# Designing a nanobody against a putative addiction module antidote protein

Our target was a bacterial putative addiction module antidote protein: MAKTYRTHEEATVEMFRKDPQLAADYLNSVLEDGDETDLMLALRTLSKAFGGVQEVARQADVNAHTLYRTLSEKGNPELKTLSAILKAMGMRLAIQPLSPQGQHQAHT

We started from this nanobody: QLQLVESGGGLVQAGGSLRLSCTASGSAAIMGWFRQGPGKEREFVAVISRGAIPIYYVDSVKGRFTISRDNAKNTLYLQMNSLKSEDTAVYYCAASLRYTLDFGYWGKGTRVTVSS

Here is the predicted structure of the unmutated complex.
């Protein structure tokens, strides 16, 4: 694949734009297998499909510099900030029971 | 530093099946299959999370291809059924160590040829 980063980025953006449910499915898989750091990095990836971090910050009414820091390995947003970011991407928080097959292999 | 080695490619008649494997030298958060057909750009085929939940299939393979992984063996699979001539391509295994779709690690590819 020539120019791997640019090619992957364009394909990823197109993939999420064509299927908004895919963005939710991606984030839910991260929540099932990963941690809060993984969630922040996944949101950074998705932001590219929603106009980039600057546009997401504008729609979420969050300072853009703060959002760049939030969507990093050490980001730890307040719940209101996380909800606003998700809303800017057309999503909302939902509660589901824990899966017995999360990131741990089932022992049964 | 993650190494990926694909296997299972070959020549198969249309309507047939193949199973591709990719062995990784360590664990990865996201893995996927890509393919590049003659004269075409490389495209996503399928993507799977560490929890073995498929995230994505390109429309042309839905219902025919199944991505799966065995984390104990660090091995990714692609079961390809009902193969068509348009599936002819070099298939690449790819991986990301983080939960991003910025795949930084790639195998050398395995060739699949589907004859009519």
């Amino acid at each position: 694949m020539a120019k791997t980063y640019r090619t992957h980025e364009e394909a990823t953006v197109e993939m999420f734009r064509k299927d908004p449910q895919l963005a939710a499915d991606y984030l839910n898989s991260v929540l099932e297998d990963g941690d809060e750091t993984d969630l922040m990095l996944a949101l950074r990836t998705l932001s590219k499909a929603f106009g980039g971090v600057q546009e997401v910050a504008r729609q979420a009414d969050v300072n853009a510099h703060t959002l760049y820091r939030t969507l990093s390995e050490k980001g730890n947003p307040e719940l209101k900030t996380l909800s606003a970011i998700l809303k800017a991407m057309g999503m909302r928080l939902a509660i589901q029971p824990l899966s017995p097959q999360g990131q741990h292999q089932a022992h049964t | 530093q993650l190494q990926l080695v694909e296997s299972g490619g070959g020549l198969v008649q249309a309507g047939g099946s193949l199973r591709l494997s990719c062995t990784a030298s360590g664990s990865a958060a996201i893995m996927g299959w890509f393919r590049q057909g003659p004269g075409k750009e490389r495209e996503f085929v399928a993507v799977i999370s560490r929890g073995a939940i498929p995230i994505y299939y390109v429309d042309s393979v839905k219902g025919r291809f199944t991505i799966s992984r065995d984390n104990a063996k660090n091995t990714l699979y692609l079961q390809m059924n009902s193969l068509k001539s348009e599936d002819t391509a070099v298939y690449y295994c790819a991986a990301s160590l983080r939960y991003t779709l910025d795949f930084g690690y790639w195998g050398k590819g395995t060739r699949v040829t589907v004859s009519s």

None of these binders was made or tested, so every structure and binding effect is a prediction.

## Binder position 56 and the CDR3 loop

Our first candidate was Y56I, numbering sequentially along each chain. Its predicted interface was about as good as that of the starting nanobody, which remained our working design. The start had no reliable placement on the target. The new Ile56 rested against the target's Met15, but that contact brought no clear benefit.

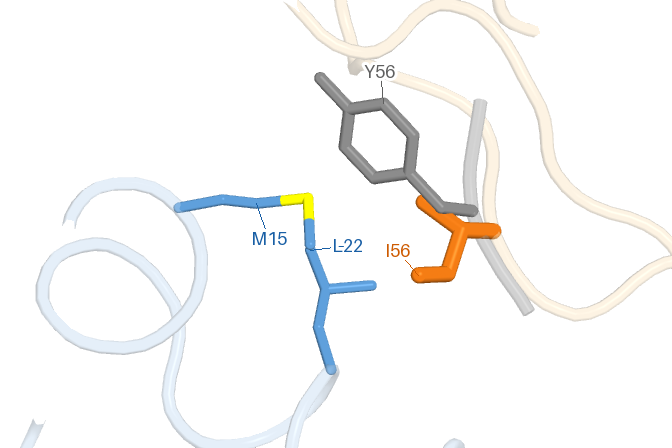
Y56I beside target Met15 and Leu22, with the old side chain in gray, the new one in orange and target residues in blue. Each close-up shows one of several predicted models, with close polar atoms joined by dashes; the discussion ignores those that don't recur across predictions.

Next came Y56L, whose predicted affinity roughly matched the working design's. With leucine, as with tyrosine, the binder's position stayed uncertain, and Tyr56 was retained.

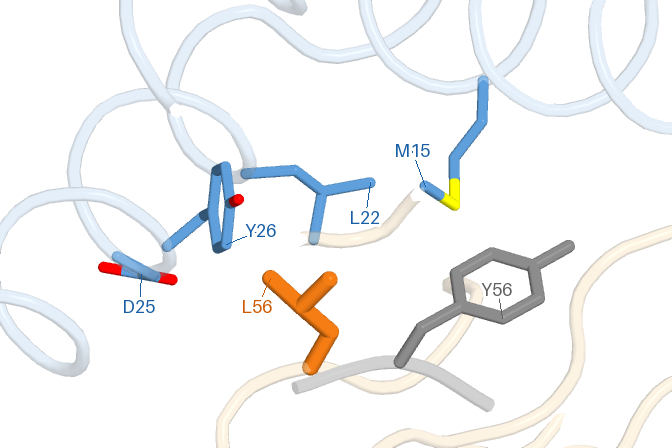
Y56L with target Met15, Leu22, Asp25 and Tyr26.

In CDR3, the third antigen-binding loop, L101K impaired predicted binding. A charge replaced a hydrophobic side chain, but neither version was placed well enough for contacts to explain the loss.

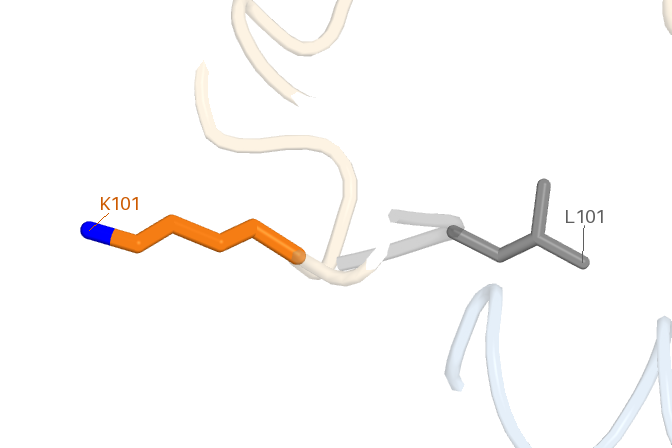
L101K, with the old binder laid onto the new pose and no target residue near enough to draw.

With Y56M, modelled binding was essentially preserved. The flexible methionine left the binding mode unresolved, and we still had our starting design.

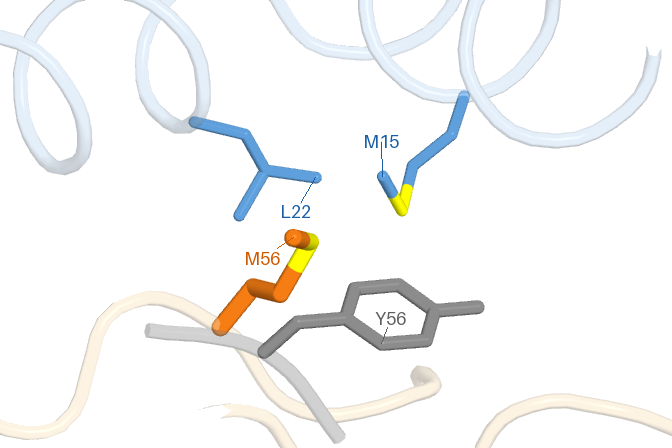
Y56M with target Met15 and Leu22.

The pair Y99D+F103V gave a predicted interface worse than the working design's. Both mutations removed aromatic rings, but without a trustworthy pose before or after, I can't tell you which mattered.

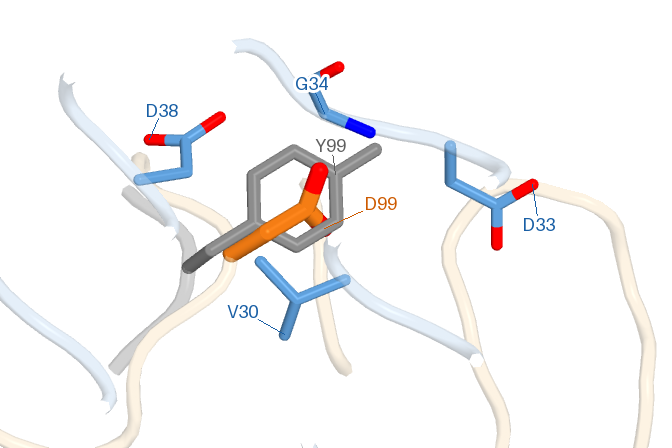
Y99D with target Val30, Asp33, Gly34 and Asp38.

## Binder positions 54, 98 and 99

For P54L, predicted affinity increased greatly, and this became the working design. The previously unsettled binder now had a defined pose, with Leu54 against Leu22, Asp25 and Tyr26 on a target helix. Why might that help? Leucine reaches farther than proline and frees the backbone, so it probably fitted the nonpolar surfaces of the target's Leu22 and Tyr26 better.

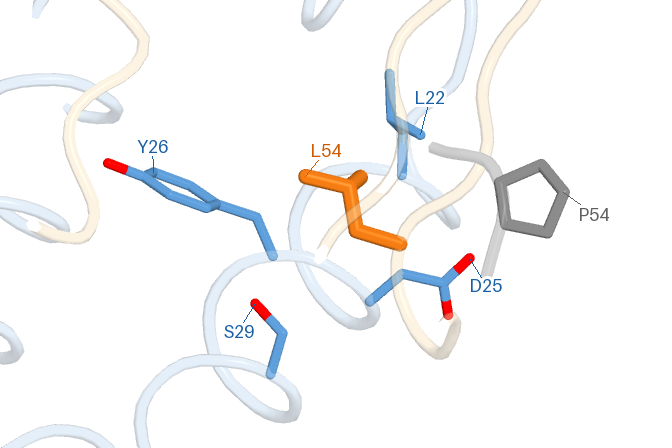
P54L with target Leu22, Asp25, Tyr26 and Ser29, the old binder laid onto the new pose.

On that background, R98L was predicted to impair binding. Arg98 had formed salt bridges with the target's Asp35 and Asp38, whereas leucine found no lasting partner. Binder Glu41 also lost touch with target Tyr5, and binder Tyr99 with target Gly34. This acidic patch apparently had little use for a hydrocarbon.

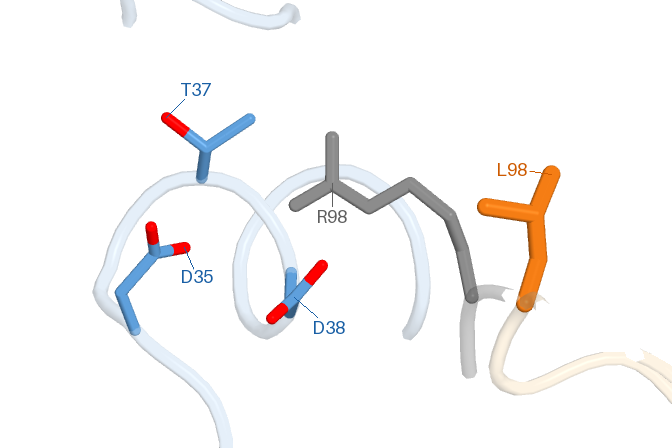
R98L with target Asp35, Thr37 and Asp38.

The L54F mutant roughly preserved computed binding. Phenylalanine kept leucine's partners and also reached the target's Met15 and Phe16, while binder Glu41 lost its contact with target Tyr5. So there seemed to be room for a ring, but no net reward, and Leu54 stayed.

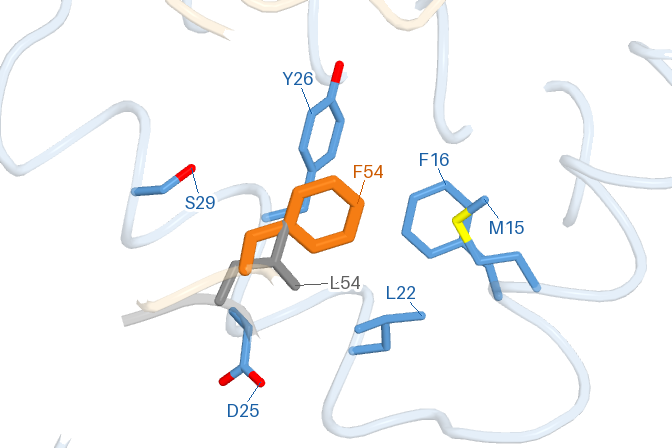
L54F with target Met15, Phe16, Leu22, Asp25, Tyr26 and Ser29.

For L54N+Y99F, the predicted interface was far worse than the working design's, and the pose became unreliable. Consider what had been there. Leu54 had covered part of the target helix. Tyr99 had lain against target Ser29, Val30, Asp33, Gly34 and Asp38, with a hydrogen bond to Asp33 and a backbone hydrogen bond to target Tyr26. Making position 54 polar or removing the tyrosine's hydroxyl could each have hurt, and this candidate couldn't separate them.

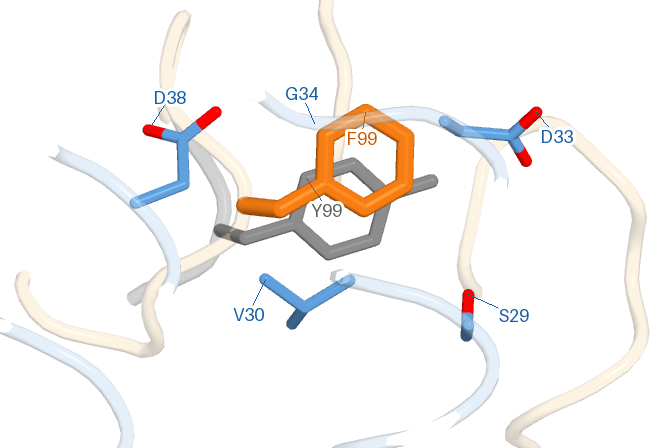
Y99F with target Ser29, Val30, Asp33, Gly34 and Asp38.

## Around the target's acidic stretch

With G51L+D102R, predicted affinity increased, and both mutations entered the working design. Gly51 had made no persistent contact, but Leu51 leaned on target Glu32 and Asp33, presumably on their carbon atoms. Binder residue 102 only grazed target His8, before and after. Elsewhere, binder Arg50 gained contact with target Asp33, binder Tyr99 gained a backbone hydrogen bond to target Asp38, and binder Phe44 left target Met15. The contacts pointed toward Leu51, although the pair alone couldn't establish that.

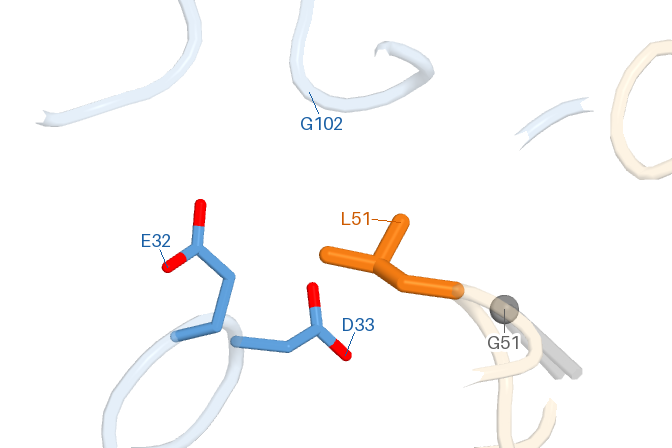
G51L with the target's Glu32, Asp33 and Gly102.

Binding of the R98F variant was predicted to be impaired. Arginine's salt bridges to target Asp35 and Asp38 disappeared, along with its packing against Thr37, and the ring found no steady replacement. The pose shifted, too. Binder Asp59 lost a salt bridge to target Lys18, and binder Tyr99 lost its contact with target Gly34 and its backbone bond to Asp38.

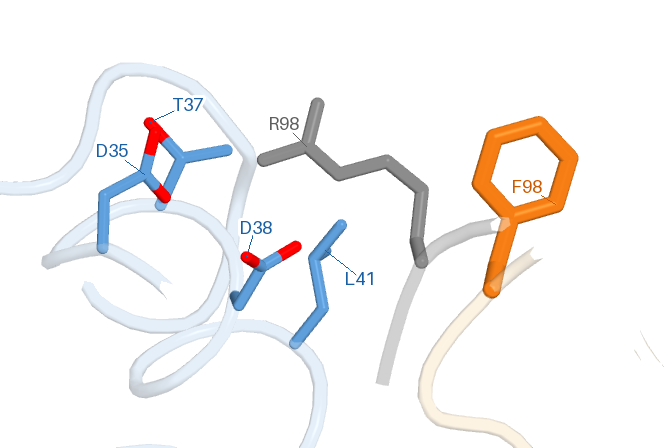
R98F with target Asp35, Thr37, Asp38 and Leu41.

Then came L54D, and modelled binding was greatly diminished. Leu54 had sat against target Asp25 and Tyr26, with a backbone hydrogen bond to Ser29. With aspartate, no dependable pose remained. My reading is that it cost nonpolar packing and put a negative charge beside the target's own Asp25.

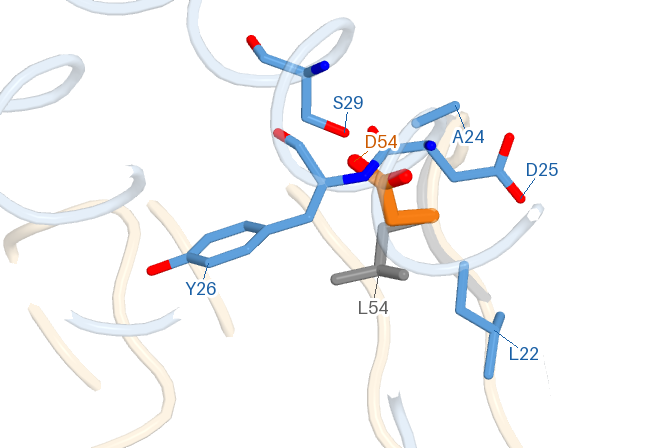
L54D laid onto the earlier design's pose, with target Leu22, Ala24, Asp25, Tyr26 and Ser29.

The interface computed for R98Y was worse than the working design's. Tyrosine held none of arginine's contacts, and binder Asp59 and Tyr99 suffered the same losses as with R98F. A hydroxyl, it seemed, was no substitute for a positive charge.

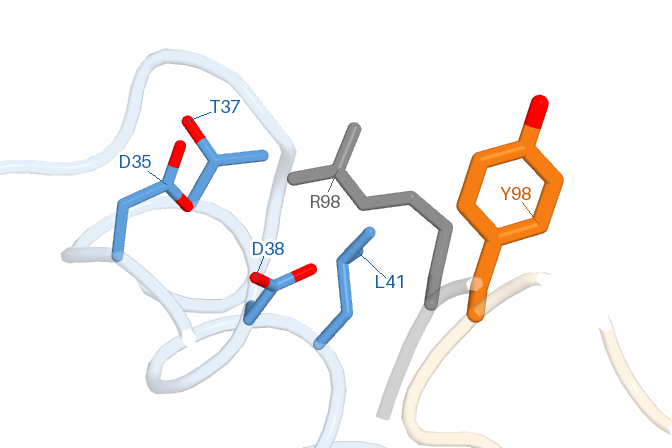
R98Y with target Asp35, Thr37, Asp38 and Leu41.

## The target's N-terminal helix and its neighbors

For F103W, predicted affinity increased, and the mutation joined the working design. Phe103 had only brushed target His8. Tryptophan settled against target His8 and Thr12 and hydrogen-bonded to Thr12, plausibly because its larger ring spanned the gap and carried an NH donor.

Other contacts moved as well. Binder Val47 and Leu54 picked up target Met15, and binder Thr100 made a backbone hydrogen bond to target Thr45. In exchange, binder Asp59, Arg98 and Tyr99 let go of target Lys18, Thr37 and Gly34, respectively.

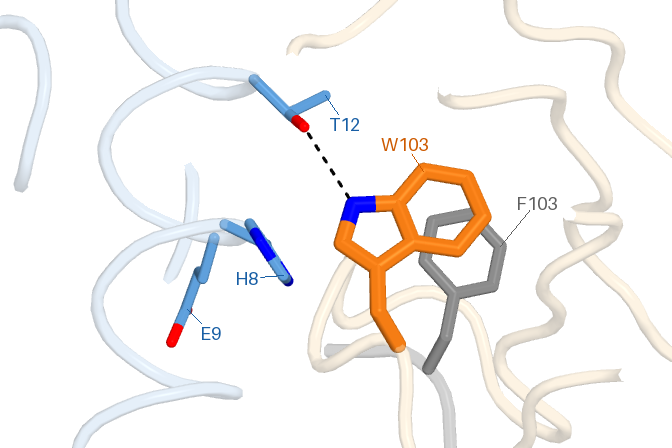
F103W with target His8, Glu9 and Thr12.

In L54D+R98K, predicted binding was severely impaired. Leu54 had been touching target Met15, Leu22, Asp25 and Tyr26, with its backbone bond to Ser29, and Arg98 had been paired with target Asp38. Now the binder could not be placed reliably. L54D alone had done similar damage, so this told us little about lysine at position 98.

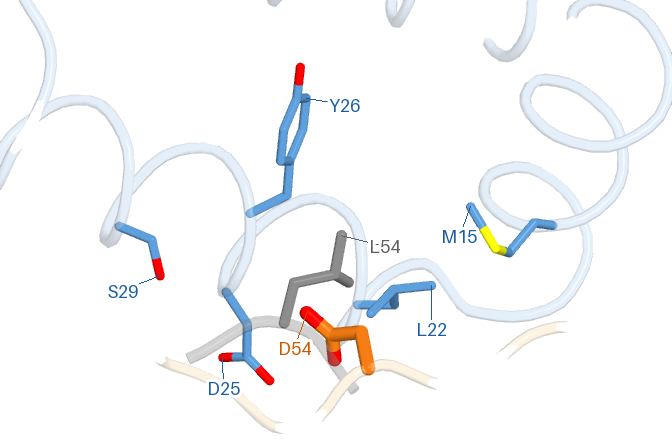
L54D with target Met15, Leu22, Asp25, Tyr26 and Ser29.

With the reversion R102D, expected binding was about preserved, and the working design kept Arg102. Arginine had skimmed target Tyr5 and Glu9, and aspartate skimmed only Glu9. Since reversing the charge mattered so little, Leu51 probably supplied the earlier paired gain, though this comparison came after Trp103 was in place.

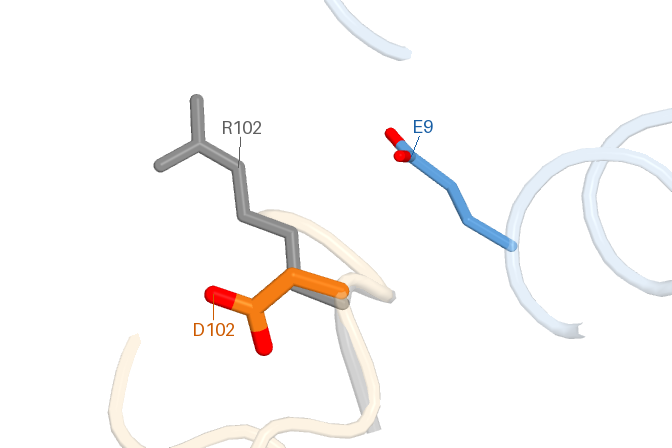
R102D with target Glu9.

## The interface as a whole

The best design carried G51L+P54L+D102R+F103W. It was predicted to bind far better than the start, with moderate confidence in its modelled interface.

Here is its sequence: QLQLVESGGGLVQAGGSLRLSCTASGSAAIMGWFRQGPGKEREFVAVISRLAILIYYVDSVKGRFTISRDNAKNTLYLQMNSLKSEDTAVYYCAASLRYTLRWGYWGKGTRVTVSS

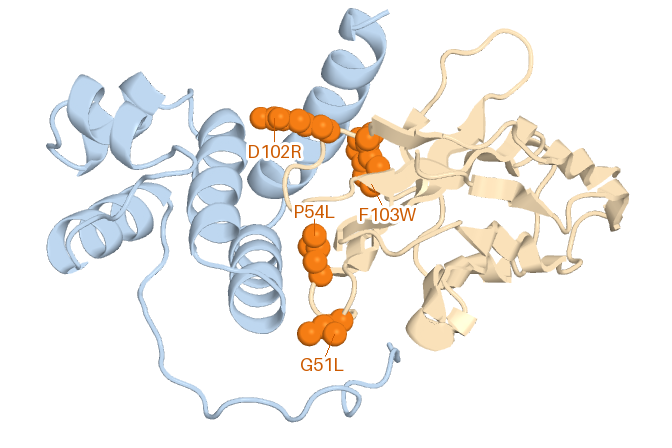
The final complex, with the target in pale blue, the binder in pale orange and side chains that differ from the start as orange spheres.

So what did this target want? Above all, the predictions favored a sizeable hydrophobic side chain at binder position 54, facing target Met15, Leu22, Asp25 and Tyr26. Leucine sufficed, and phenylalanine did about as well. They also favored arginine at position 98, opposite target Asp38, and tryptophan at 103, combining packing with a hydrogen bond to target Thr12. Leucine at 51, against target Glu32 and Asp33, probably helped.

Binder Tyr99 supplied packing and hydrogen bonds between target Tyr26 and Asp33, while binder Leu101 lay against target Thr12, Phe16, Tyr26 and Thr45. Both looked worth keeping, although neither was changed alone in a well-placed design. Position 102 tolerated either charge, and position 56 tolerated other hydrophobic residues, at least in the starting design.

The predictions argued against aspartate at 54 and against leucine or an aromatic ring in place of Arg98. Less certainly, they discouraged asparagine at 54 and a charge at 99 or 101. They favored a binder that covered the target's helices with nonpolar and aromatic side chains and kept a positive charge facing the target's Asp38.